Researcher: The target is an aldehyde-activating protein from Polyangia. Its site combines strands, loops and a short helical stretch, and the binder is a 91-residue minibinder.

Target: MDHDDTTRDAAATNATRTLHGSCHCGLVRFEVDHDPTAEATGCNCVNCTKVGVAGLIVNPAAFRLVQGEDALGMYTWGASGMRRYFCNHCGVHGFVRGNVAELGGEYVSVSLHSIDGVEITEVKVAHWDGRHDNWQAGPRETPWPILDAEIAVPVEV

Starting binder: GLDIEDQEFDSVEEFLAFARELLKEVKKNPGARKELKKQFKKLLKKKQKKLQKLFKNGDSYKMALMMIYQLIDNPNAAVGFAKMLAAAASQ

Predicted complex (target, then binder):
């Protein structure tokens, strides 16, 4: 009992859970180990807005494709090397694989919307302004505009 | 204290080492979190082009900023992505 590497912040035991995700038709199934208190990542970049996605970004060791490798389609774009995977049968996006070698290797971003059995409307989303290459501004609680900065912003935001 | 305004970086490793020190200061001094975040934003605005060039892959730059901001806002968060920054910086 006394040897459970107890931290000063017992409330932050970080109860990571194995979450299950799937496409719509059931051919693609995956798992991700994730802290349910962690925010998802949203971006107003063109790719993310056309997909309609918020991501759970994890180390590859936390992600497992359980079923449907041969049912996956893959899309890559720009110079980024990101690989967006979707079910070839029903079209539903599941996850992205990316490489950030300068930060220690590969990552996986799992679509929050493809996770089963989680109240996804209660997951907070950190919103980034990637459409304007405005990463230095950091995230905010509401989506960034997708139109040019010269478009009037509502008076009360 | 950490002097954010006079930082210069000649490599990704130097930037990540600075980010670790910033995150330590945020955790040690929670009352200063918002001011430290504000100063970090100012630094990024001044150094954006150089930092983007230091990161040979634009995705690495974006992901680094996402990780750092996440940890500034939630210093005790145990997200898989945030642990990735800690592992990279220890190399």
């Amino acid at each position: 009992m006394d040897h459970d590497d107890t931290t000063r912040d017992a409330a932050a035991t970080n109860a990571t859970r194995t979450l299950h995700g799937s496409c719509h038709c059931g051919l693609v199934r995956f798992e991700v180990d994730h802290d349910p208190t962690a925010e998802a990542t949203g971006c107003n970049c063109v790719n993310c807005t056309k997909v309609g996605v918020a991501g759970l970004i994890v180390n590859p060791a936390a992600f497992r494709l359980v079923q449907g490798e041969d049912a996956l389609g893959m899309y890559t774009w720009g110079a980024s090397g990101m690989r967006r995977y979707f079910c070839n049968h029903c079209g539903v996006h599941g996850f992205v694989r990316g490489n950030v070698a300068e930060l220690g290797g590969e990552y996986v971003s799992v679509s929050l919307h493809s996770i089963d059995g989680v109240e996804i409307t209660e997951v907070k989303v950190a919103h980034w302004d990637g459409r304007h290459d405005n990463w230095q501004a950091g995230p905010r609680e509401t989506p960034w505009p997708i139109l040019d900065a010269e478009i009037a912003v509502p008076v009360e935001v | 204290g950490l002097d954010i305004e006079d930082q210069e970086f000649d490599s990704v490793e130097e930037f990540l080492a600075f980010a670790r020190e910033l995150l330590k200061e945020v955790k040690k001094n929670p009352g200063a979190r918002k001011e430290l975040k504000k100063q970090f934003k100012k630094l990024l605005k001044k150094k954006q082009k150089k930092l983007q060039k230091l990161f040979k892959n634009g995705d690495s730059y974006k992901m680094a900023l996402m990780m750092i901001y996440q940890l500034i806002d939630n210093p005790n968060a145990a997200v898989g992505f945030a642990k990735m920054l800690a592992a990279a910086a220890s190399q």

Modeller: Every structure and effect here is predicted, with no binding measurements behind it.

Researcher: Binder Lys45 grazes target Gln136, Asp59 rests on target Ser80, and Met66 on target Thr41, Trp128 and Trp135. What do K45Y, D59H and M66L do to binding?

Modeller: They leave predicted binding about unchanged, so the start remains the working design. Tyr45 meets target Gln136 and Ala137, and His59 hydrogen-bonds to target Tyr107, but Leu66 loses Trp135. Gains and losses may cancel.

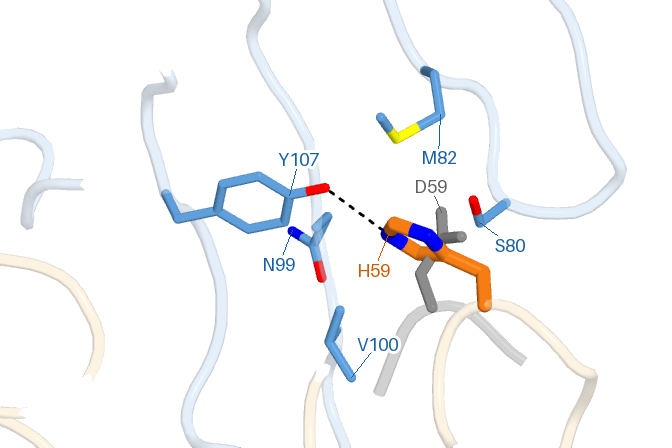
D59H, old side chain gray and new orange, with target Ser80, Met82 and Tyr107 in blue. Here and below, any dashes link polar atoms that lie close in one sampled model; the text follows the consensus of the predictions, so the two can differ.

Researcher: Should I prioritize V12I, L54I, D59N and M63P? Val12 and, marginally, Leu54 touch target Glu102; Asp59 touches target Ser80; Met63 lies against target Ile57, Val100, Leu103 and Tyr107.

Modeller: No, predicted binding falls sharply, and no reliable complex emerges. Proline probably distorts binder helix 3 and sacrifices methionine's hydrophobic contacts.

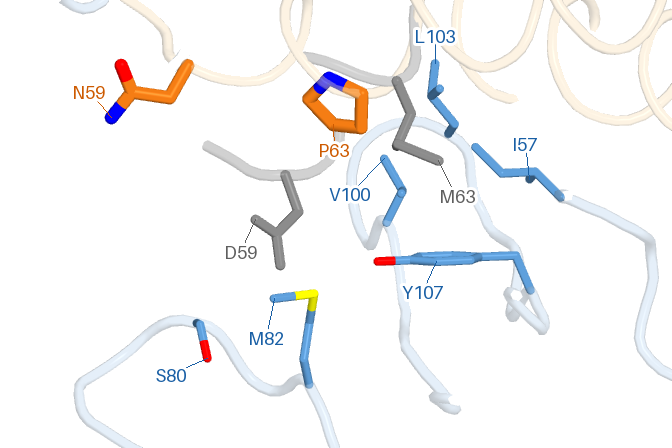
M63P and D59N with target Ile57, Ser80, Val100 and Tyr107.

Researcher: Tyr69 contacts target Trp128, Gly138 and Pro139 and hydrogen-bonds to Gln136's backbone; Phe81 touches target Ile57. Is the Y69F, F81H design stronger or weaker?

Modeller: Neither, as modelled. Phe69 keeps the packing without the hydrogen bond, while His81 bonds to Ile57's backbone. The ring at 69 may matter more than its hydroxyl.

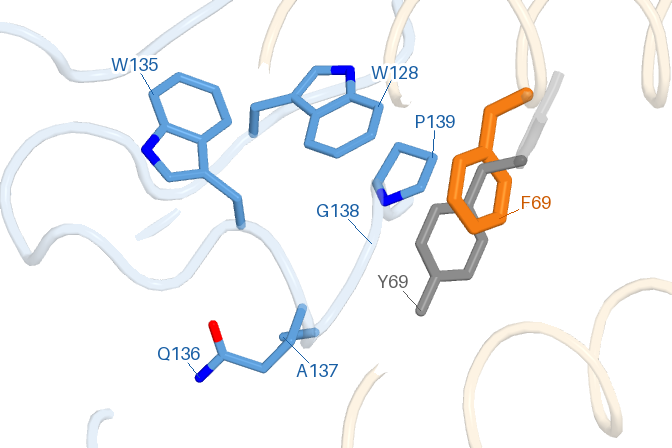
Y69F with target Trp128, Gln136 and Pro139.

Researcher: Rate L65I and Y69R, where leucine touches target Trp135 and tyrosine spans target Trp128 and Pro139.

Modeller: They hurt predicted binding. Ile65 hardly reaches Trp135, and Arg69 keeps the backbone bond but loses Gly138 and Pro139, suggesting that close packing matters here.

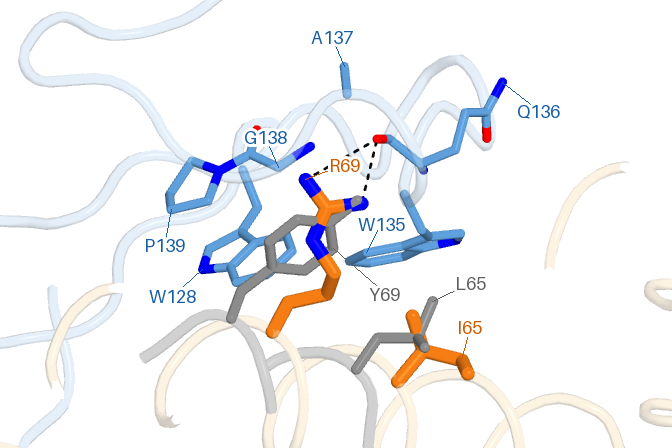
Y69R and L65I with target Trp128, Trp135 and Pro139.

Researcher: Do V12H, N57S, Y69T and D73F disrupt association? Val12 and Tyr69 sit as before; Asn57 brushes target Ser80, Asn99 and Glu102, and Asp73 brushes target Pro139.

Modeller: Yes, predicted association weakens. The binder shifts, Ser57 and Phe73 find no lasting partner, and Thr69 loses target Gly138 and the backbone bond. Threonine may be too small to replace the ring.

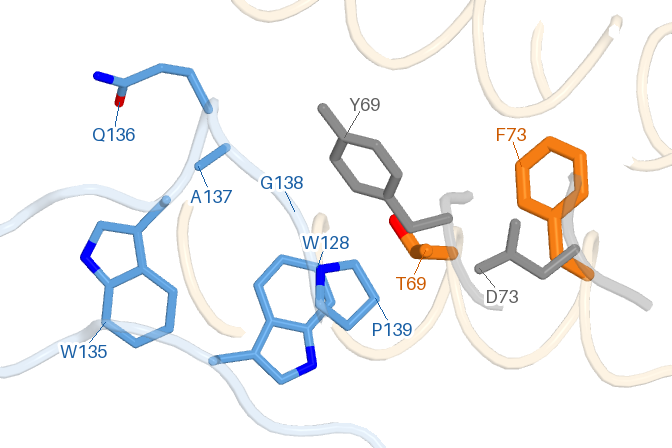
Y69T and D73F with target Trp128, Gly138 and Pro139.

Researcher: Explain the effect of S60G, M63P, L65I and Y69Q. Ser60 touches target Val100 and hydrogen-bonds to Glu102; the others cover the target's Val100 patch and tryptophans.

Modeller: They severely impair predicted binding, leaving no dependable placement. Glycine and proline probably destabilize the helix carrying all four positions.

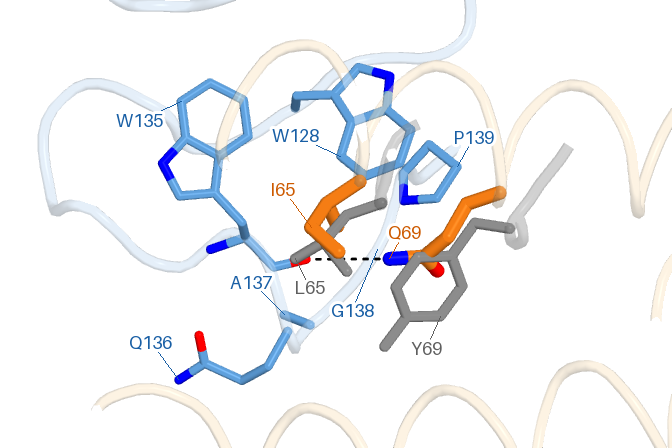
Y69Q and L65I with target Trp128, Trp135 and Gln136.

Researcher: Leu44, Lys62 and Ala64 touch target Gln136, Trp135 and Leu103, respectively. Do L44A, K62Q and A64S deserve priority?

Modeller: Yes, predicted binding rises, and this becomes the working design. Ala44 and Gln62 keep their partners, while Ser64 only skims Leu103. Binder Tyr61 now meets Trp135 and hydrogen-bonds to Gln136. Shorter side chains may let the helices settle differently, though no single change can be credited.

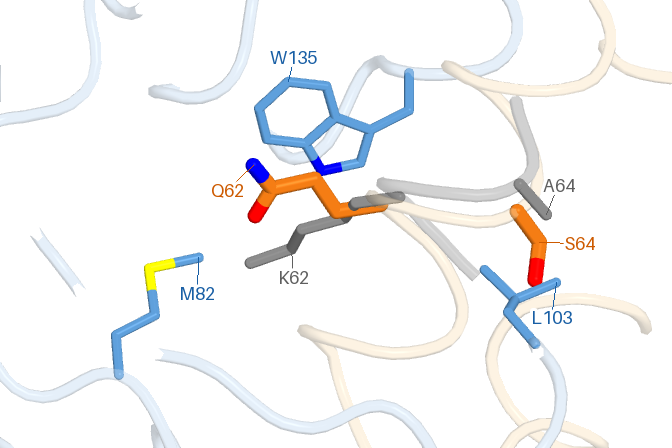
K62Q and A64S with target Met82, Leu103 and Trp135.

Researcher: Stronger or weaker with S60F, Q62R, S64A and F81I? The current residues meet target Glu102, Trp135, Leu103 (faintly) and Ile57, respectively.

Modeller: Neither; computed binding is similar, so the working design stays. Phe60 trades a hydrogen bond for packing against target Val100, Glu102 and Leu103, Arg62 bonds to target Tyr107, and Ile81 retains Ile57. Losses elsewhere may offset the gains.

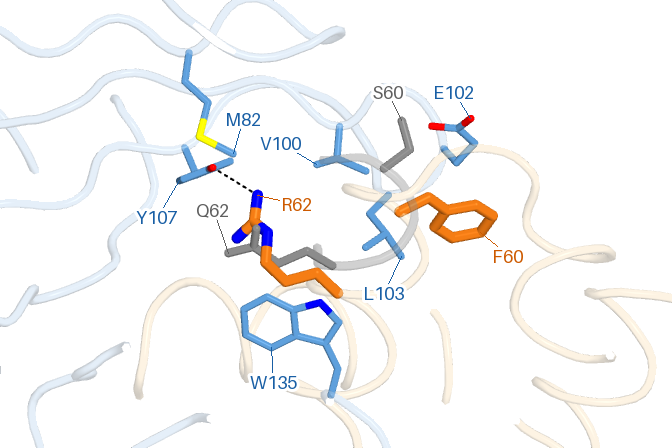
S60F and Q62R with target Val100, Glu102, Tyr107 and Trp135.

Researcher: How do Y61F and Q62F rate? Both positions touch target Trp135, and Tyr61 hydrogen-bonds to target Gln136.

Modeller: They hurt predicted binding badly, with no convincing complex. Phenylalanine lacks the hydroxyl for that bond, and a ring at 62 may crowd Trp135.

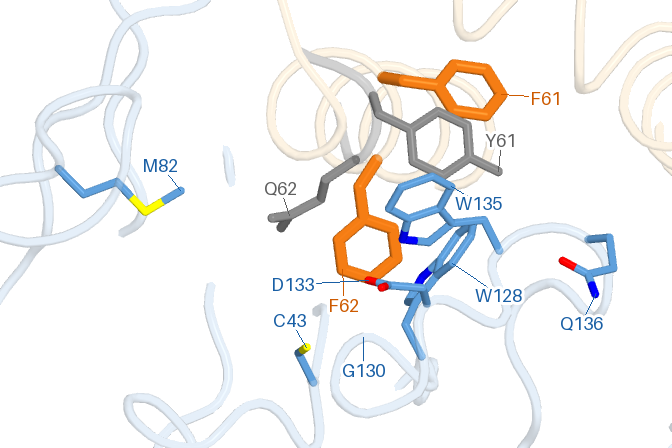
Q62F and Y61F with target Trp135 and Gln136.

Researcher: Gln52 hydrogen-bonds to target Asp133, and Asp59 to target Ser80 and Gly81. Met66 contacts both tryptophans, and Phe81 target Ile57. Do Q52E, D59E, M66A and F81W disrupt association?

Modeller: Yes, severely in the prediction, which cannot place the binder reliably. Glu52 may repel Asp133, and Ala66 probably leaves a cavity.

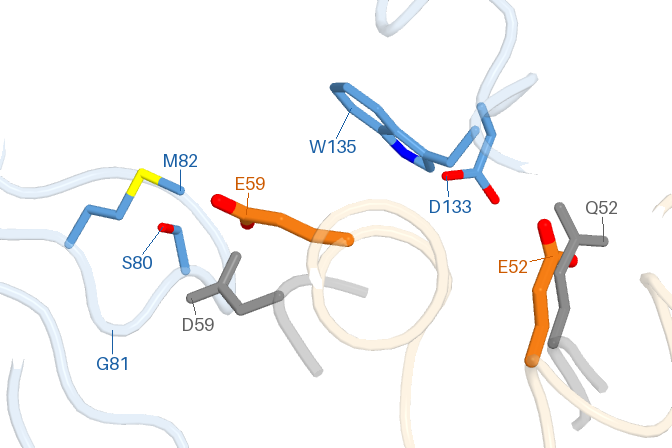
D59E and Q52E, overlaid on the earlier design's pose, with target Ser80, Gly81 and Asp133.

Researcher: What do K45Q, Q52R, D59H and G80S do? Gln52 and Asp59 make those same bonds, while Lys45 and Gly80 graze target Gln136 and Asn59.

Modeller: They enhance predicted binding and join the working design. Gln45 rests against Gln136, Arg52 forms a salt bridge with Asp133, and binder Ser80 bonds through its backbone to Asn59. His59 contacts target Met82 and Val100 and hydrogen-bonds to Tyr107. Charge pairing and added packing plausibly both contribute.

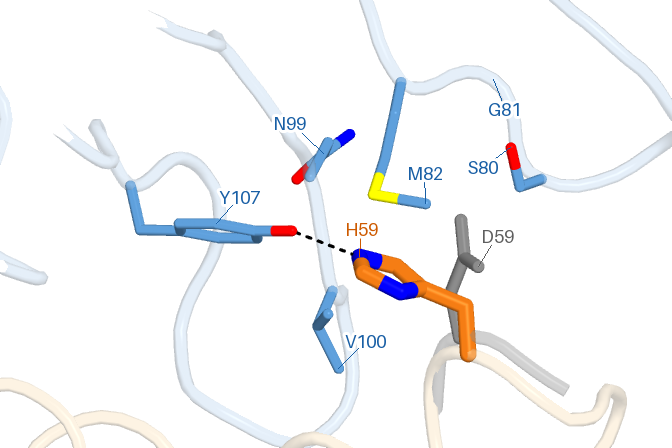
D59H with target Met82, Val100 and Tyr107.

Researcher: Should I prioritize M63K, M84S and Q91S? Met63 touches target Ile57, Val100 and Tyr107, Met84 touches target Leu103, and Gln91 has no stable partner.

Modeller: No, expected binding drops steeply. Lys63 loses Ile57, and Ser84 swaps packing for a bond to Leu103's backbone. Placing a charge in this hydrophobic patch is probably costly.

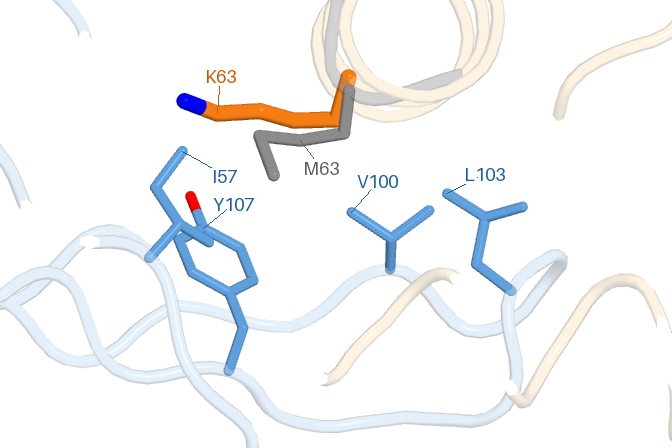
M63K with target Ile57, Val100, Leu103 and Tyr107.

Researcher: Met66 contacts target Thr41, Trp128 and Trp135, and binder Ser80 meets target Asn59. Do M66L and S80Y make a stronger binder or a weaker one?

Modeller: A weaker one, by prediction. Tyr80 reaches target Val58 and Glu106 but loses the bond to Asn59. Leu66 keeps only Trp128; branched leucine again seems to lack methionine's reach.

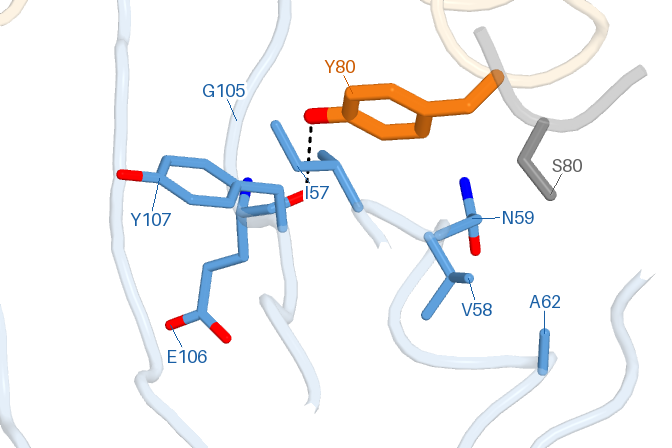
S80Y with target Val58, Asn59 and Glu106.

Researcher: Rate S60D and M63H. Serine hydrogen-bonds to target Glu102, and methionine covers target Ile57, Val100 and Tyr107.

Modeller: They greatly hurt modelled binding. The binder shifts, Asp60 sits near the like-charged Glu102, and His63 touches target Val100 and Leu103 only. Repulsion and poorer hydrophobic fit are both likely.

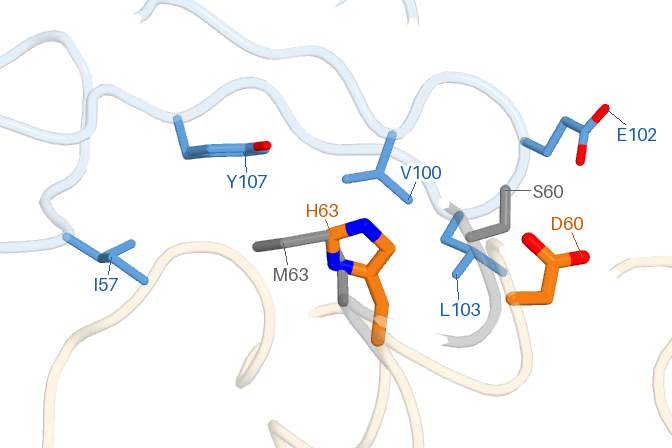
M63H and S60D with target Val100, Glu102 and Tyr107.

Researcher: Lys41 touches target Ala137 and hydrogen-bonds to its backbone; Gln70 bonds to target Thr41. Do K41R and Q70M disrupt association?

Modeller: No, they promote predicted association, and both enter the working design. Arg41 keeps lysine's contacts, Met70 merely brushes target Trp128, and binder Arg52 gains bonds to target Gln136 and Asp133's backbone. The changed residues' own contacts don't explain the gain.

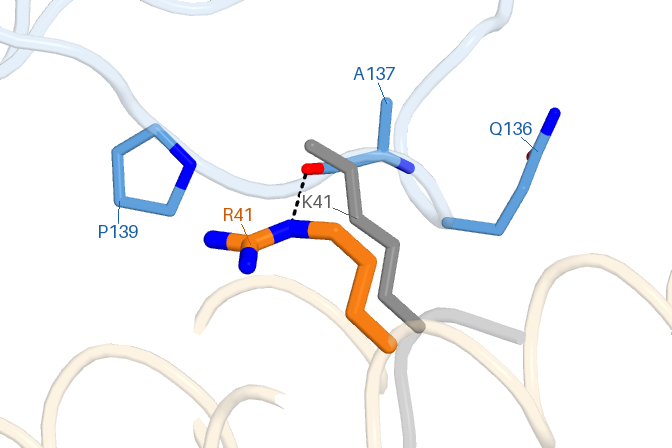
K41R with target Gln136, Ala137 and Pro139.

Researcher: Explain what G31Y, R41L, A44S and P75H do. Arg41 holds target Ala137 and Ala44 touches target Gln136; Gly31 and Pro75 make no consistent target contact.

Modeller: They greatly impair predicted binding, and no trustworthy arrangement appears. Leucine cannot make arginine's hydrogen bond, though replacing glycine and proline could also disturb the fold.

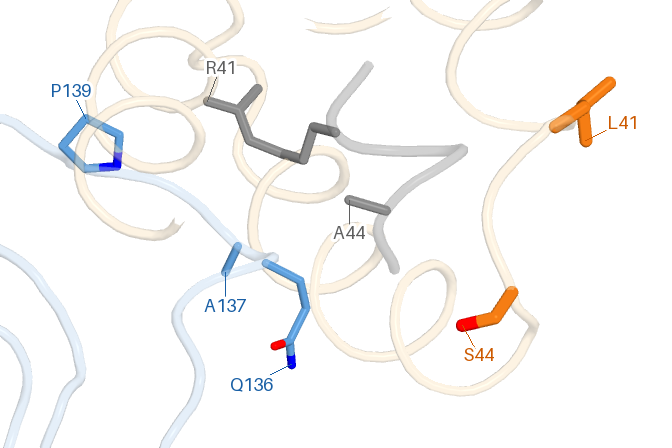
R41L and A44S, overlaid on the earlier design's pose, with target Gln136, Ala137 and Pro139.

Researcher: Which design is best overall?

Modeller: The one carrying K41R, L44A, K45Q, Q52R, D59H, K62Q, A64S, Q70M and G80S. It is predicted to bind far better than the start, with a confidently modelled interface.

Final binder: GLDIEDQEFDSVEEFLAFARELLKEVKKNPGARKELKKQFRKLAQKKQKKLRKLFKNGHSYQMSLMMIYMLIDNPNAAVSFAKMLAAAASQ

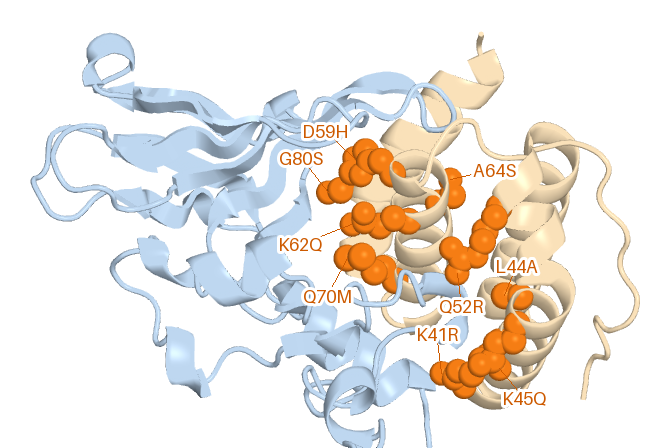
The final complex, target pale blue and binder pale orange, with side chains that differ from the start as orange spheres.

Researcher: What does this target want from a binder?

Modeller: Changes came in groups, so individual preferences are inferences. The predictions favor a hydrophobic face on binder helix 3: Met63 against target Val100 and Tyr107, Met66 reaching target Trp128 and Trp135, and an aromatic ring at 69 against target Pro139.

Around that face, they favor polar partners: Arg41 for the backbone of target Ala137, Arg52 for target Asp133, His59 for target Tyr107, Tyr61 for target Gln136, and binder Ser80 for target Asn59. Binder position 81 seems tolerant of histidine or isoleucine.

They disfavor proline or polar replacements at binder position 63, shorter side chains at 66, nonaromatic residues at 69, paired phenylalanines at 61 and 62, and acidic residues at 52 or 60, which face the target's own negative charges.